User: I have a nanobody designed against the addiction module toxin RelE from Fusobacterium.

Target: MEIRYKNKRIRDICENEKKAIKKYNKIIAEKLIFSIEFLKNSKSLKDVADYNNFRLHELKYERKGQFAIDLGKTTGYRLIIEPVTVNKENEIISYESINIVEIMEVSNHYE

Starting binder: EVQLVESGGGLVQPGGSLRLSCAASGFTFDGDYYIGWVRRAPGKGEELVARIYIYDSETSYADSVKGRFTISADISKNTAYLQMNSLRVEDTAVYYCAKLASLPGSNLYLVLYWGQGTLVTVSS

A model of the two together, with the target as the first chain:
């Protein structure tokens, strides 16, 4: 699927393992790069939702409309993504129809 | 495991009524999400016919069913309902209960979980 980035900083971290290791550590960086490659090789957000280790789930409050992917079960880090959709009136959408996401941040906050 | 189990479908004559039920398990009716009824008729796409925001019970309906269908939820039974009155042949479809998330900045609802569906046939 198509990957977009909120800003240059998050793109640099997600696209370069050495920069990710410098920012976090080797464990988080490996999980992050794996997650980005998984997203790139997915046909849609459905493949992400079906991969249990990611525990894809919606966020609430100020992050409503965004989703989290686990970067390893024990790390406490998550990749925050936002679906890119076309405005349509009164329509339902499924994970299979979401083929573009924007990477918002890597977070270790529980919000 | 999240499950949504629909019941109450069947064969009914035009002008008749049916009440669909959607029993939920694996989550409770106490959060910031919607329960909706989606129908799929032969030769047509999916239509969100009714939705209810669980937090405050605010409801919305498709123009095709306004005044005839009523969605409700019973939090204590973890069950949602669709009361269908004045049924027409064109209401014939498989009806699915769905847990939905709204996508801010759009009029879209993402289906988080689907029920298995219940068939409603309106025929004389």
């Amino acid at each position: 699927m198509e990957i977009r980035y909120k800003n240059k900083r998050i793109r640099d971290i997600c696209e370069n393992e050495k920069k990710a290791i410098k920012k976090y550590n080797k464990i988080i960086a490996e999980k992050l790069i794996f997650s980005i490659e998984f997203l790139k090789n997915s046909k849609s957000l459905k493949d992400v939702a079906d991969y249990n280790n990611f525990r894809l789930h919606e966020l609430k409050y100020e992050r409503k409309g965004q989703f989290a992917i686990d970067l390893g079960k024990t790390t406490g880090y998550r990749l925050i993504i936002e679906p890119v959709t076309v405005n349509k009136e009164n329509e339902i959408i499924s994970y299979e129809s979401i083929n573009i996401v924007e990477i918002m941040e890597v977070s270790n906050h529980y919000e | 495991e999240v499950q949504l189990v629909e019941s109450g479908g069947g064969l009914v004559q035009p002008g008749g009524s049916l009440r669909l039920s959607c029993a939920a398990s694996g989550f409770t009716f106490d959060g910031d999400y919607y329960i909706g009824w989606v129908r799929r008729a032969p030769g047509k796409g999916e239509e969100l016919v009714a939705r209810i925001y669980i937090y405050d019970s605010e409801t919305s309906y498709a123009d095709s069913v306004k005044g005839r269908f009523t969605i409700s939820a019973d939090i204590s039974k973890n069950t949602a309902y669709l009361q269908m009155n004045s049924l027409r042949v064109e209401d014939t479809a498989v009806y699915y209960c769905a847990k939905l998330a709204s996508l801010p900045g759009s009029n879209l609802y993402l289906v988080l979980y689907w029920g298995q569906g219940t068939l409603v046939t309106v025929s004389s």

How does it sit on the target?

Model: All structures and binding outcomes here are computational predictions, and none has been measured. Residues are numbered sequentially along each chain, without an antibody scheme.

The binder's CDR3 lies along a target loop, with Y109 and V111 pairing backbone to backbone with it. Binder L108 and L110 rest against the target, while framework residues V38, E46, L48 and W114 gather around target I92. In CDR1, D32 forms a salt bridge with target K64.

User: Binder Y109 makes backbone hydrogen bonds with target E91 and I93. True or false: with Y109R, the binder no longer binds as well as the starting design.

Model: True, it is predicted to bind far less well, with no reliable pose. Arginine has the same backbone groups, so losing the ring or adding a charge may unsettle the pairing.

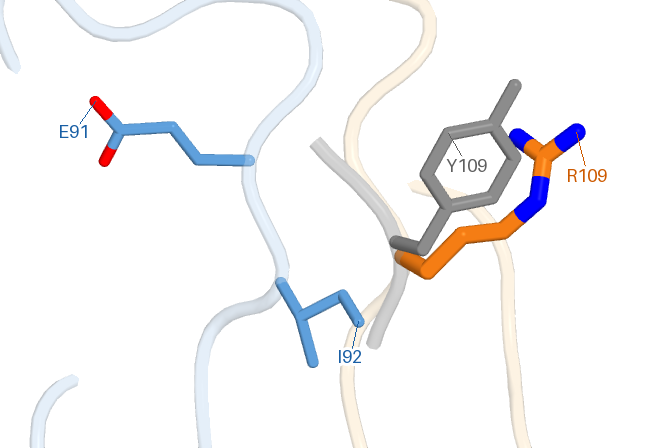
Y109R near target E91 and I92, with the old side chain gray, the new one orange and target residues blue. The close-ups each come from a single predicted structure, whose polar contacts are dashed; the text counts only contacts that most of the models share.

User: Is D32W/N107F/L108E likely to make the binder stickier? Its D32 pairs with target K64, N107 grazes target N87 through E91, and L108 contacts target T85, K88, E91 and I93.

Model: No, likely much less sticky. The mutant cannot be placed with confidence. A glutamate near target E91 might be repelled, but the three effects cannot be separated.

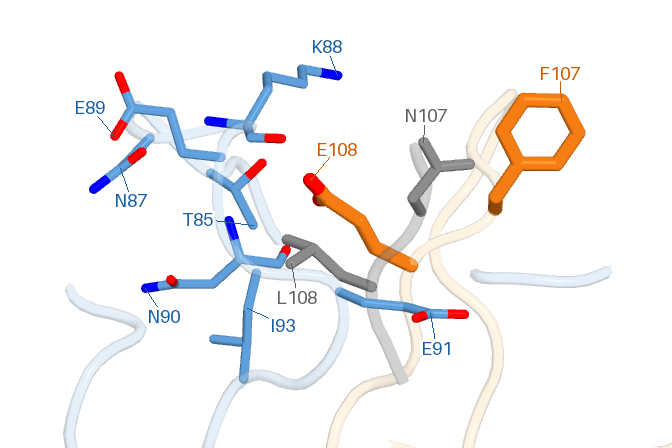
L108E and N107F beside target T85, N87 through E91, and I93.

User: How would N107Y/L110I/V111M change the interaction? Binder N107 skims the target loop, L110 nestles among target F67, I93, S94, Y95 and I98, and V111 touches target I92 and pairs with I93.

Model: It would weaken it greatly, by prediction, leaving no convincing complex. Isoleucine branches nearer the backbone than leucine and may fit that largely hydrophobic patch poorly, though the other replacements could be responsible.

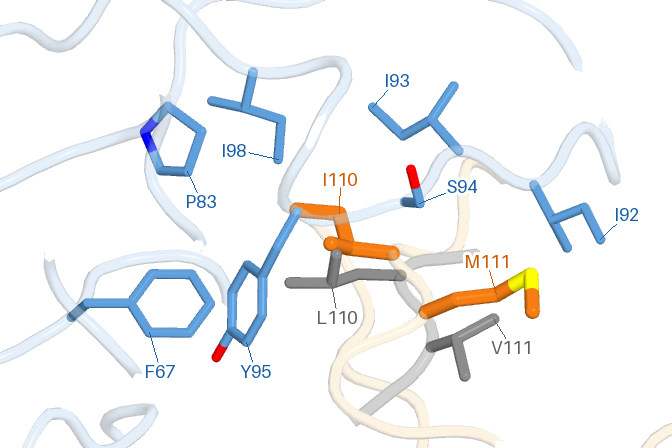
L110I and V111M among target F67, I92 through Y95, and I98.

User: True or false: with L110W alone, in that same patch, the binder falls behind the parent sequence.

Model: True, predicted binding is far weaker, and no dependable pose emerges. Tryptophan is probably too bulky for the space leucine fills.

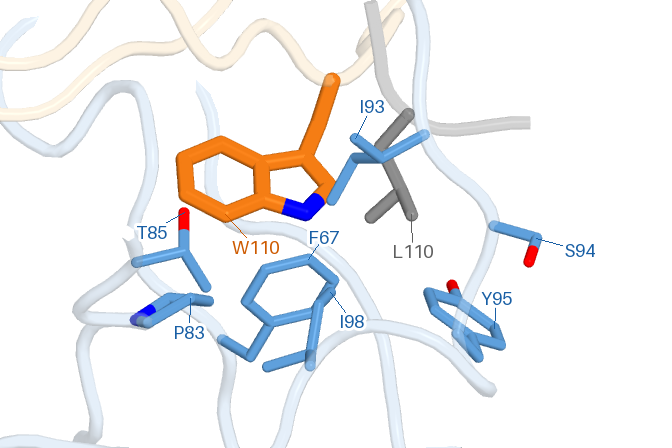
L110W with target F67, I93, Y95 and I98.

User: Is L103M/Y109V/L112R likely to be stickier? Binder L103 lightly brushes target F67, T85 and I93, Y109 pairs with the target backbone, and L112 leans on target E58.

Model: No, likely far less sticky. The placement is too uncertain to read contacts from. Losing the ring at 109 is one possible cause among several.

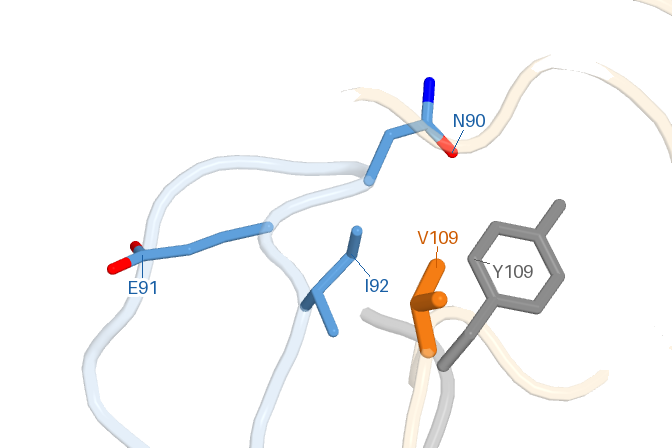
Y109V beside target N90, E91 and I92.

User: Binder P104 rests against target K64 and G65. How would P104E change things?

Model: It is predicted to weaken the interaction, and the pose becomes uncertain. Proline restricts the backbone, so it may hold CDR3 in a shape that glutamate does not maintain.

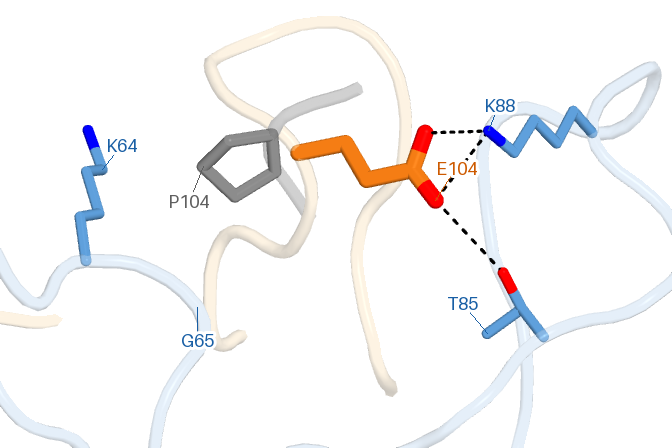
P104E near target K64, G65, T85 and K88.

User: Binder L108 sits against target T85, K88, E91 and I93. True or false: L108Q binds less well than the parent sequence.

Model: False; it is predicted to bind far better. Glutamine hydrogen bonds to target T85 and the backbone of N87 and N90 while still touching K88 and I93. Its amide apparently satisfies polar groups that leucine could only cover. Elsewhere, binder D32 gains a hydrogen bond to the backbone of target Y61, while binder E46 and V111 lose contact with target I92. This mutant becomes the parent sequence.

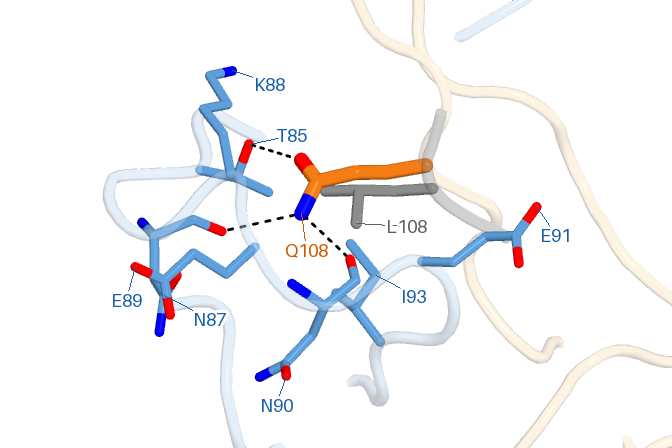
L108Q amid target T85, N87 through E91, and I93.

User: Is Q108H, replacing that hydrogen-bonded glutamine, likely to make the binder stickier?

Model: No, likely much less sticky. Histidine keeps the contact with target K88 and the bond to N90, but loses T85, N87 and I93. Its rigid ring probably cannot reach the same partners, so Q108 stays.

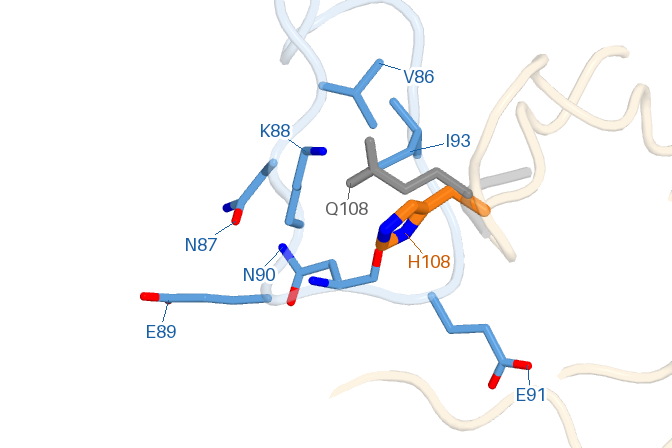
Q108H with target V86 through E91 and I93.

User: Binder D32 now touches target K60, bonds to the Y61 backbone and forms a salt bridge with K64. How would D32E change the interaction?

Model: It likely wouldn't change its strength. Glutamate simply rests on target Y61, which suggests that aspartate's particular bonds are dispensable. The parent sequence keeps D32.

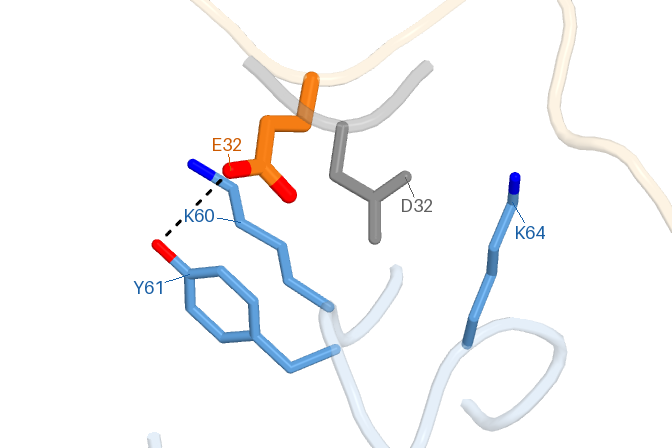
D32E beside target K60, Y61 and K64.

User: True or false: with Y109F, where the binder pairs with target E91 and I93, binding suffers.

Model: False; it is expected to bind just as well. The backbone bonds persist, and binder R51 gains a salt bridge with target E91. Given the arginine result, the ring seems to matter more than the hydroxyl. Y109 is retained.

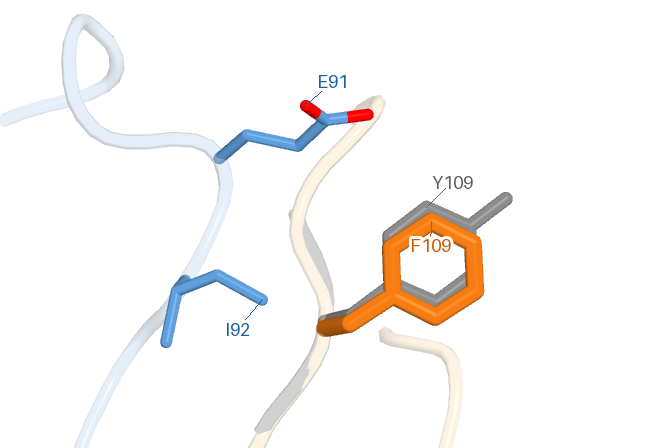
Y109F next to target E91 and I92.

User: Binder S102 only just reaches target K64 and G65. Is S102F likely to be stickier?

Model: Yes, likely stickier. Phenylalanine lies against target K64, plausibly using the hydrocarbon stretch of lysine as a greasy surface. Binder S106 also gains contacts with target T85 and K88, although some packing by binder D32, P104 and W114 is lost. S102F joins the parent sequence.

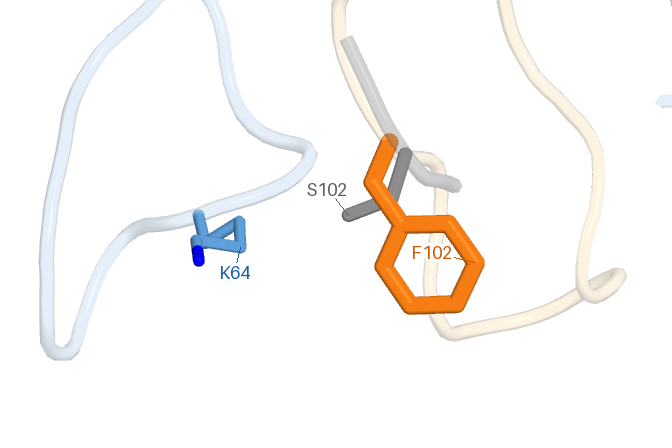
S102F beside target K64.

User: How would Y34A/V111T/L112R change the interaction? Binder Y34 grazes target K64, V111 pairs with target I93, and L112 touches target E58 and F67.

Model: It would weaken it sharply, according to the prediction. Binder R112 shifts to target A49 and Y95 and forms a salt bridge with D50, T111 adds a backbone bond to target Y95, and A34 makes no lasting contact. Meanwhile, binder D32 loses its bond to target Y61, and Q108 its packing against target K88. The new contacts may pull the binder out of position, but no single replacement can be blamed.

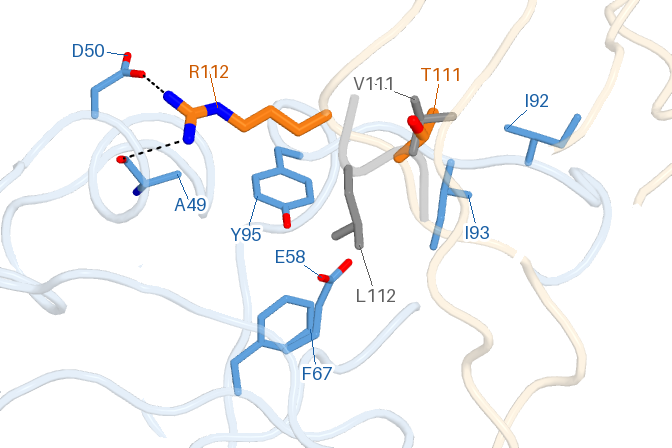
L112R and V111T with target A49, D50, E58, F67, I93 and Y95.

User: Binder G31 and Y55 make no consistent target contact, and L112 touches target E58 and F67. True or false: G31P/Y55D/L112I binds less well than the parent sequence.

Model: False; predicted binding improves. Binder I112 settles against target F67 and Y95, P31 brushes target Y61, and D55 stays clear of the interface. Binder D30 also gains packing against target K60. Isoleucine may suit the aromatic patch, and proline may steady CDR1, but neither is tested alone. All three replacements are carried forward.

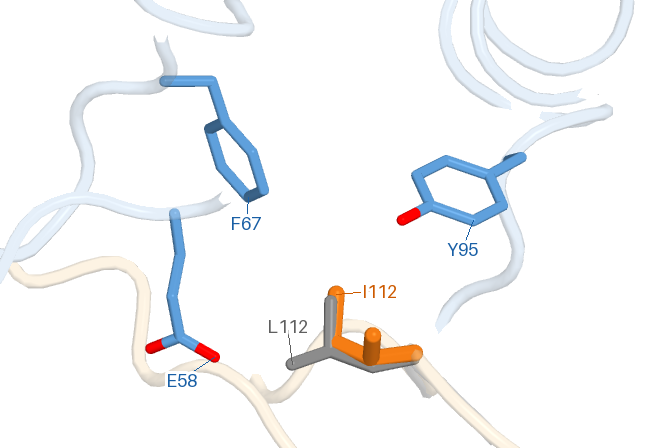
L112I among target E58, F67 and Y95.

User: Binder F102 lies on target K64. Is F102Y likely to add stickiness?

Model: No, binding is likely unchanged. Tyrosine makes the same contact, so either ring seems to serve. The parent sequence keeps F102.

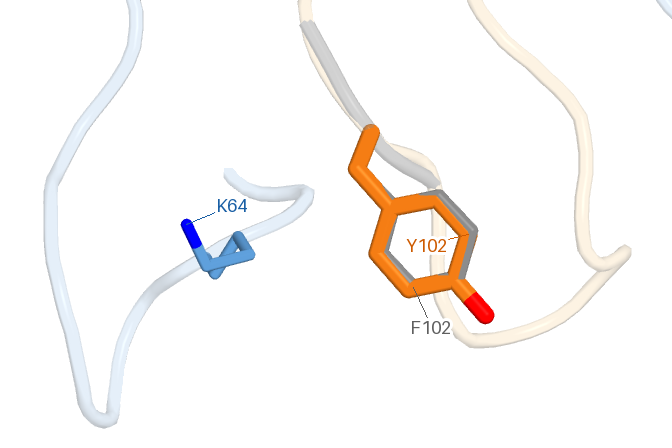
F102Y next to target K64.

User: How would D32Y/Y109I/V111M affect binding? Binder D32 engages target K60, Y61 and K64, while Y109 and V111 pair with the target backbone.

Model: It is predicted to weaken it greatly. The pairing survives, and binder M111 adds contacts with target I92 and Y95. However, binder Y32 moves to target H57, and D30 loses its salt bridge with target K60. Displacement of CDR1 could explain the drop, as could either CDR3 replacement.

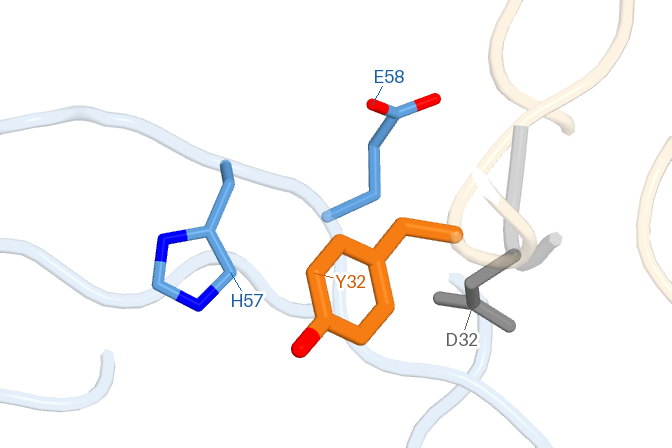
D32Y near target H57 and E58, with the old binder laid onto the new pose.

User: Binder G105 scarcely contacts target K88. True or false: with G105L, the binder no longer binds as well.

Model: False; computed binding is about the same. Leucine only grazes target E82, so it probably has room but little to grip. G105 remains.

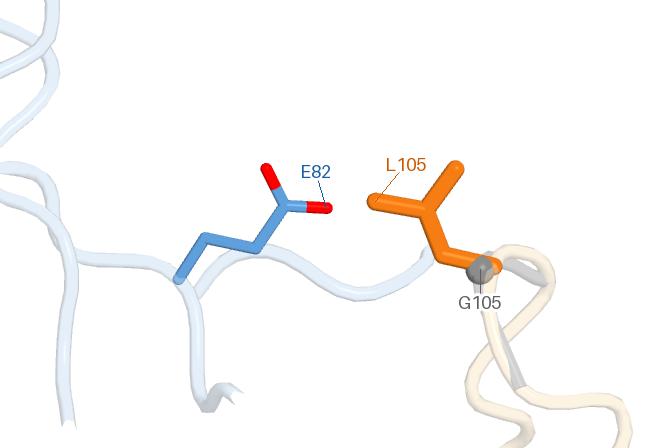
G105L near target E82.

User: Is D32F/S106D/L110I likely to be stickier? Binder D32 engages target K60, Y61 and K64, S106 touches target K88, and L110 fills the patch around target F67 and I98.

Model: No, likely far less sticky, with no trustworthy pose. This mutant shares L110I and an aromatic residue at 32 with earlier unfavorable combinations, which casts suspicion on both without isolating either.

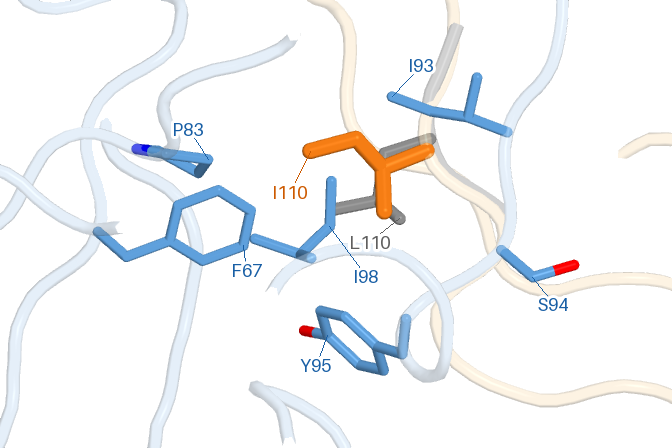
L110I among target F67, I93, Y95 and I98.

User: How would Y34N/Y53D/G105D change the interaction? Binder Y34 and Y53 both skim target K64, Y53 also skims target Y61, and G105 grazes target K88.

Model: It would be expected to weaken it substantially. Binder D105 lands near the like-charged target E82, N34 has no stable contact, and D53 only brushes target K64, which binder F102 no longer rests on. Since leucine is tolerated at 105, repulsion is plausible, though losing the tyrosines may also matter.

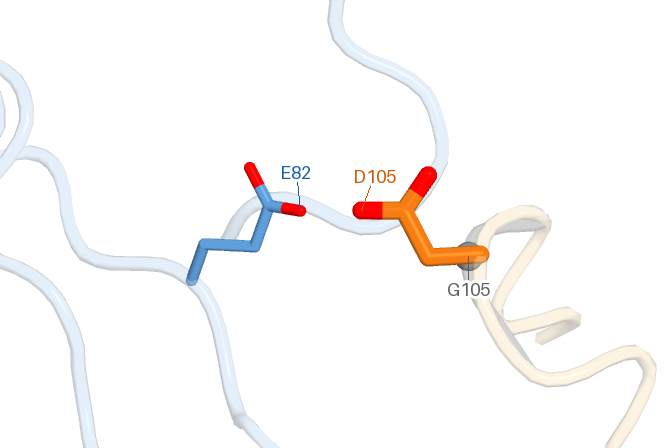
G105D beside target E82.

User: Binder V111 pairs with the backbone of target I93. True or false: V111W binds less well than the parent sequence.

Model: True, far less well by prediction. Tryptophan keeps that bond, adds a backbone bond to target Y95 and touches I92 and S94. These contacts do not explain the loss.

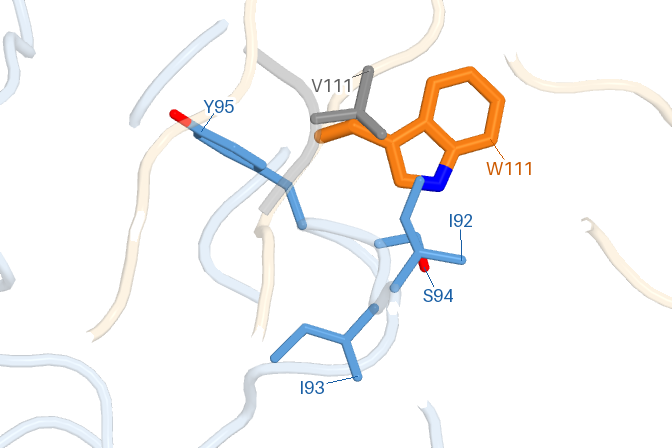
V111W with target I92, I93, S94 and Y95.

User: Which design comes out best overall?

Model: The mutant carrying G31P/Y55D/S102F/L108Q/L112I, which has a confidently modelled interface and is predicted to bind far better than the start.

Its sequence: EVQLVESGGGLVQPGGSLRLSCAASGFTFDPDYYIGWVRRAPGKGEELVARIYIDDSETSYADSVKGRFTISADISKNTAYLQMNSLRVEDTAVYYCAKLAFLPGSNQYLVIYWGQGTLVTVSS

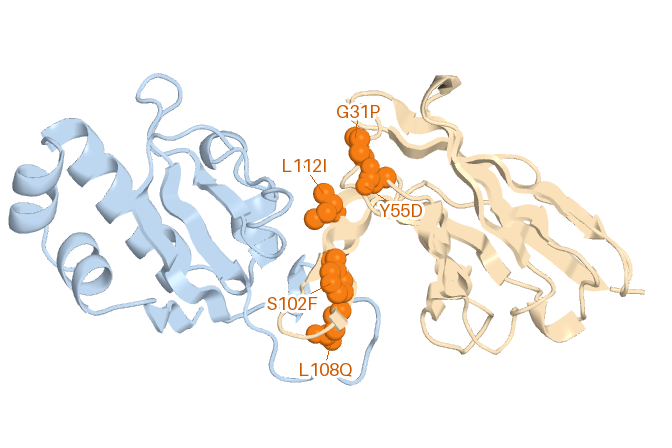
The whole final complex, with the target pale blue, the binder pale orange and side chains that differ from the start as orange spheres.

User: What does this target want from a binder?

Model: The predictions favor a CDR3 whose backbone pairs with target E91 and I93, with an aromatic residue at 109 and valine at 111. Beside that pairing, they favor glutamine at 108 for the polar groups of target T85, N87 and N90, and leucine at 110 for the patch around target F67, Y95 and I98. Isoleucine at 112 appears to suit that patch too, though it is seen only in combination.

Around target K64, they favor an aromatic ring at binder 102 and proline at 104. Either acidic residue serves at binder 32, while binder D30 and K99 complement target K60 and E58, and framework V38 and L48 cover target I92.

They disfavor tryptophan at binder 110 or 111, arginine at 109, histidine at 108 and glutamate at 104. On the weaker evidence of combined replacements, they also argue against aromatic residues at 32, arginine at 112 and a negative charge near target E82.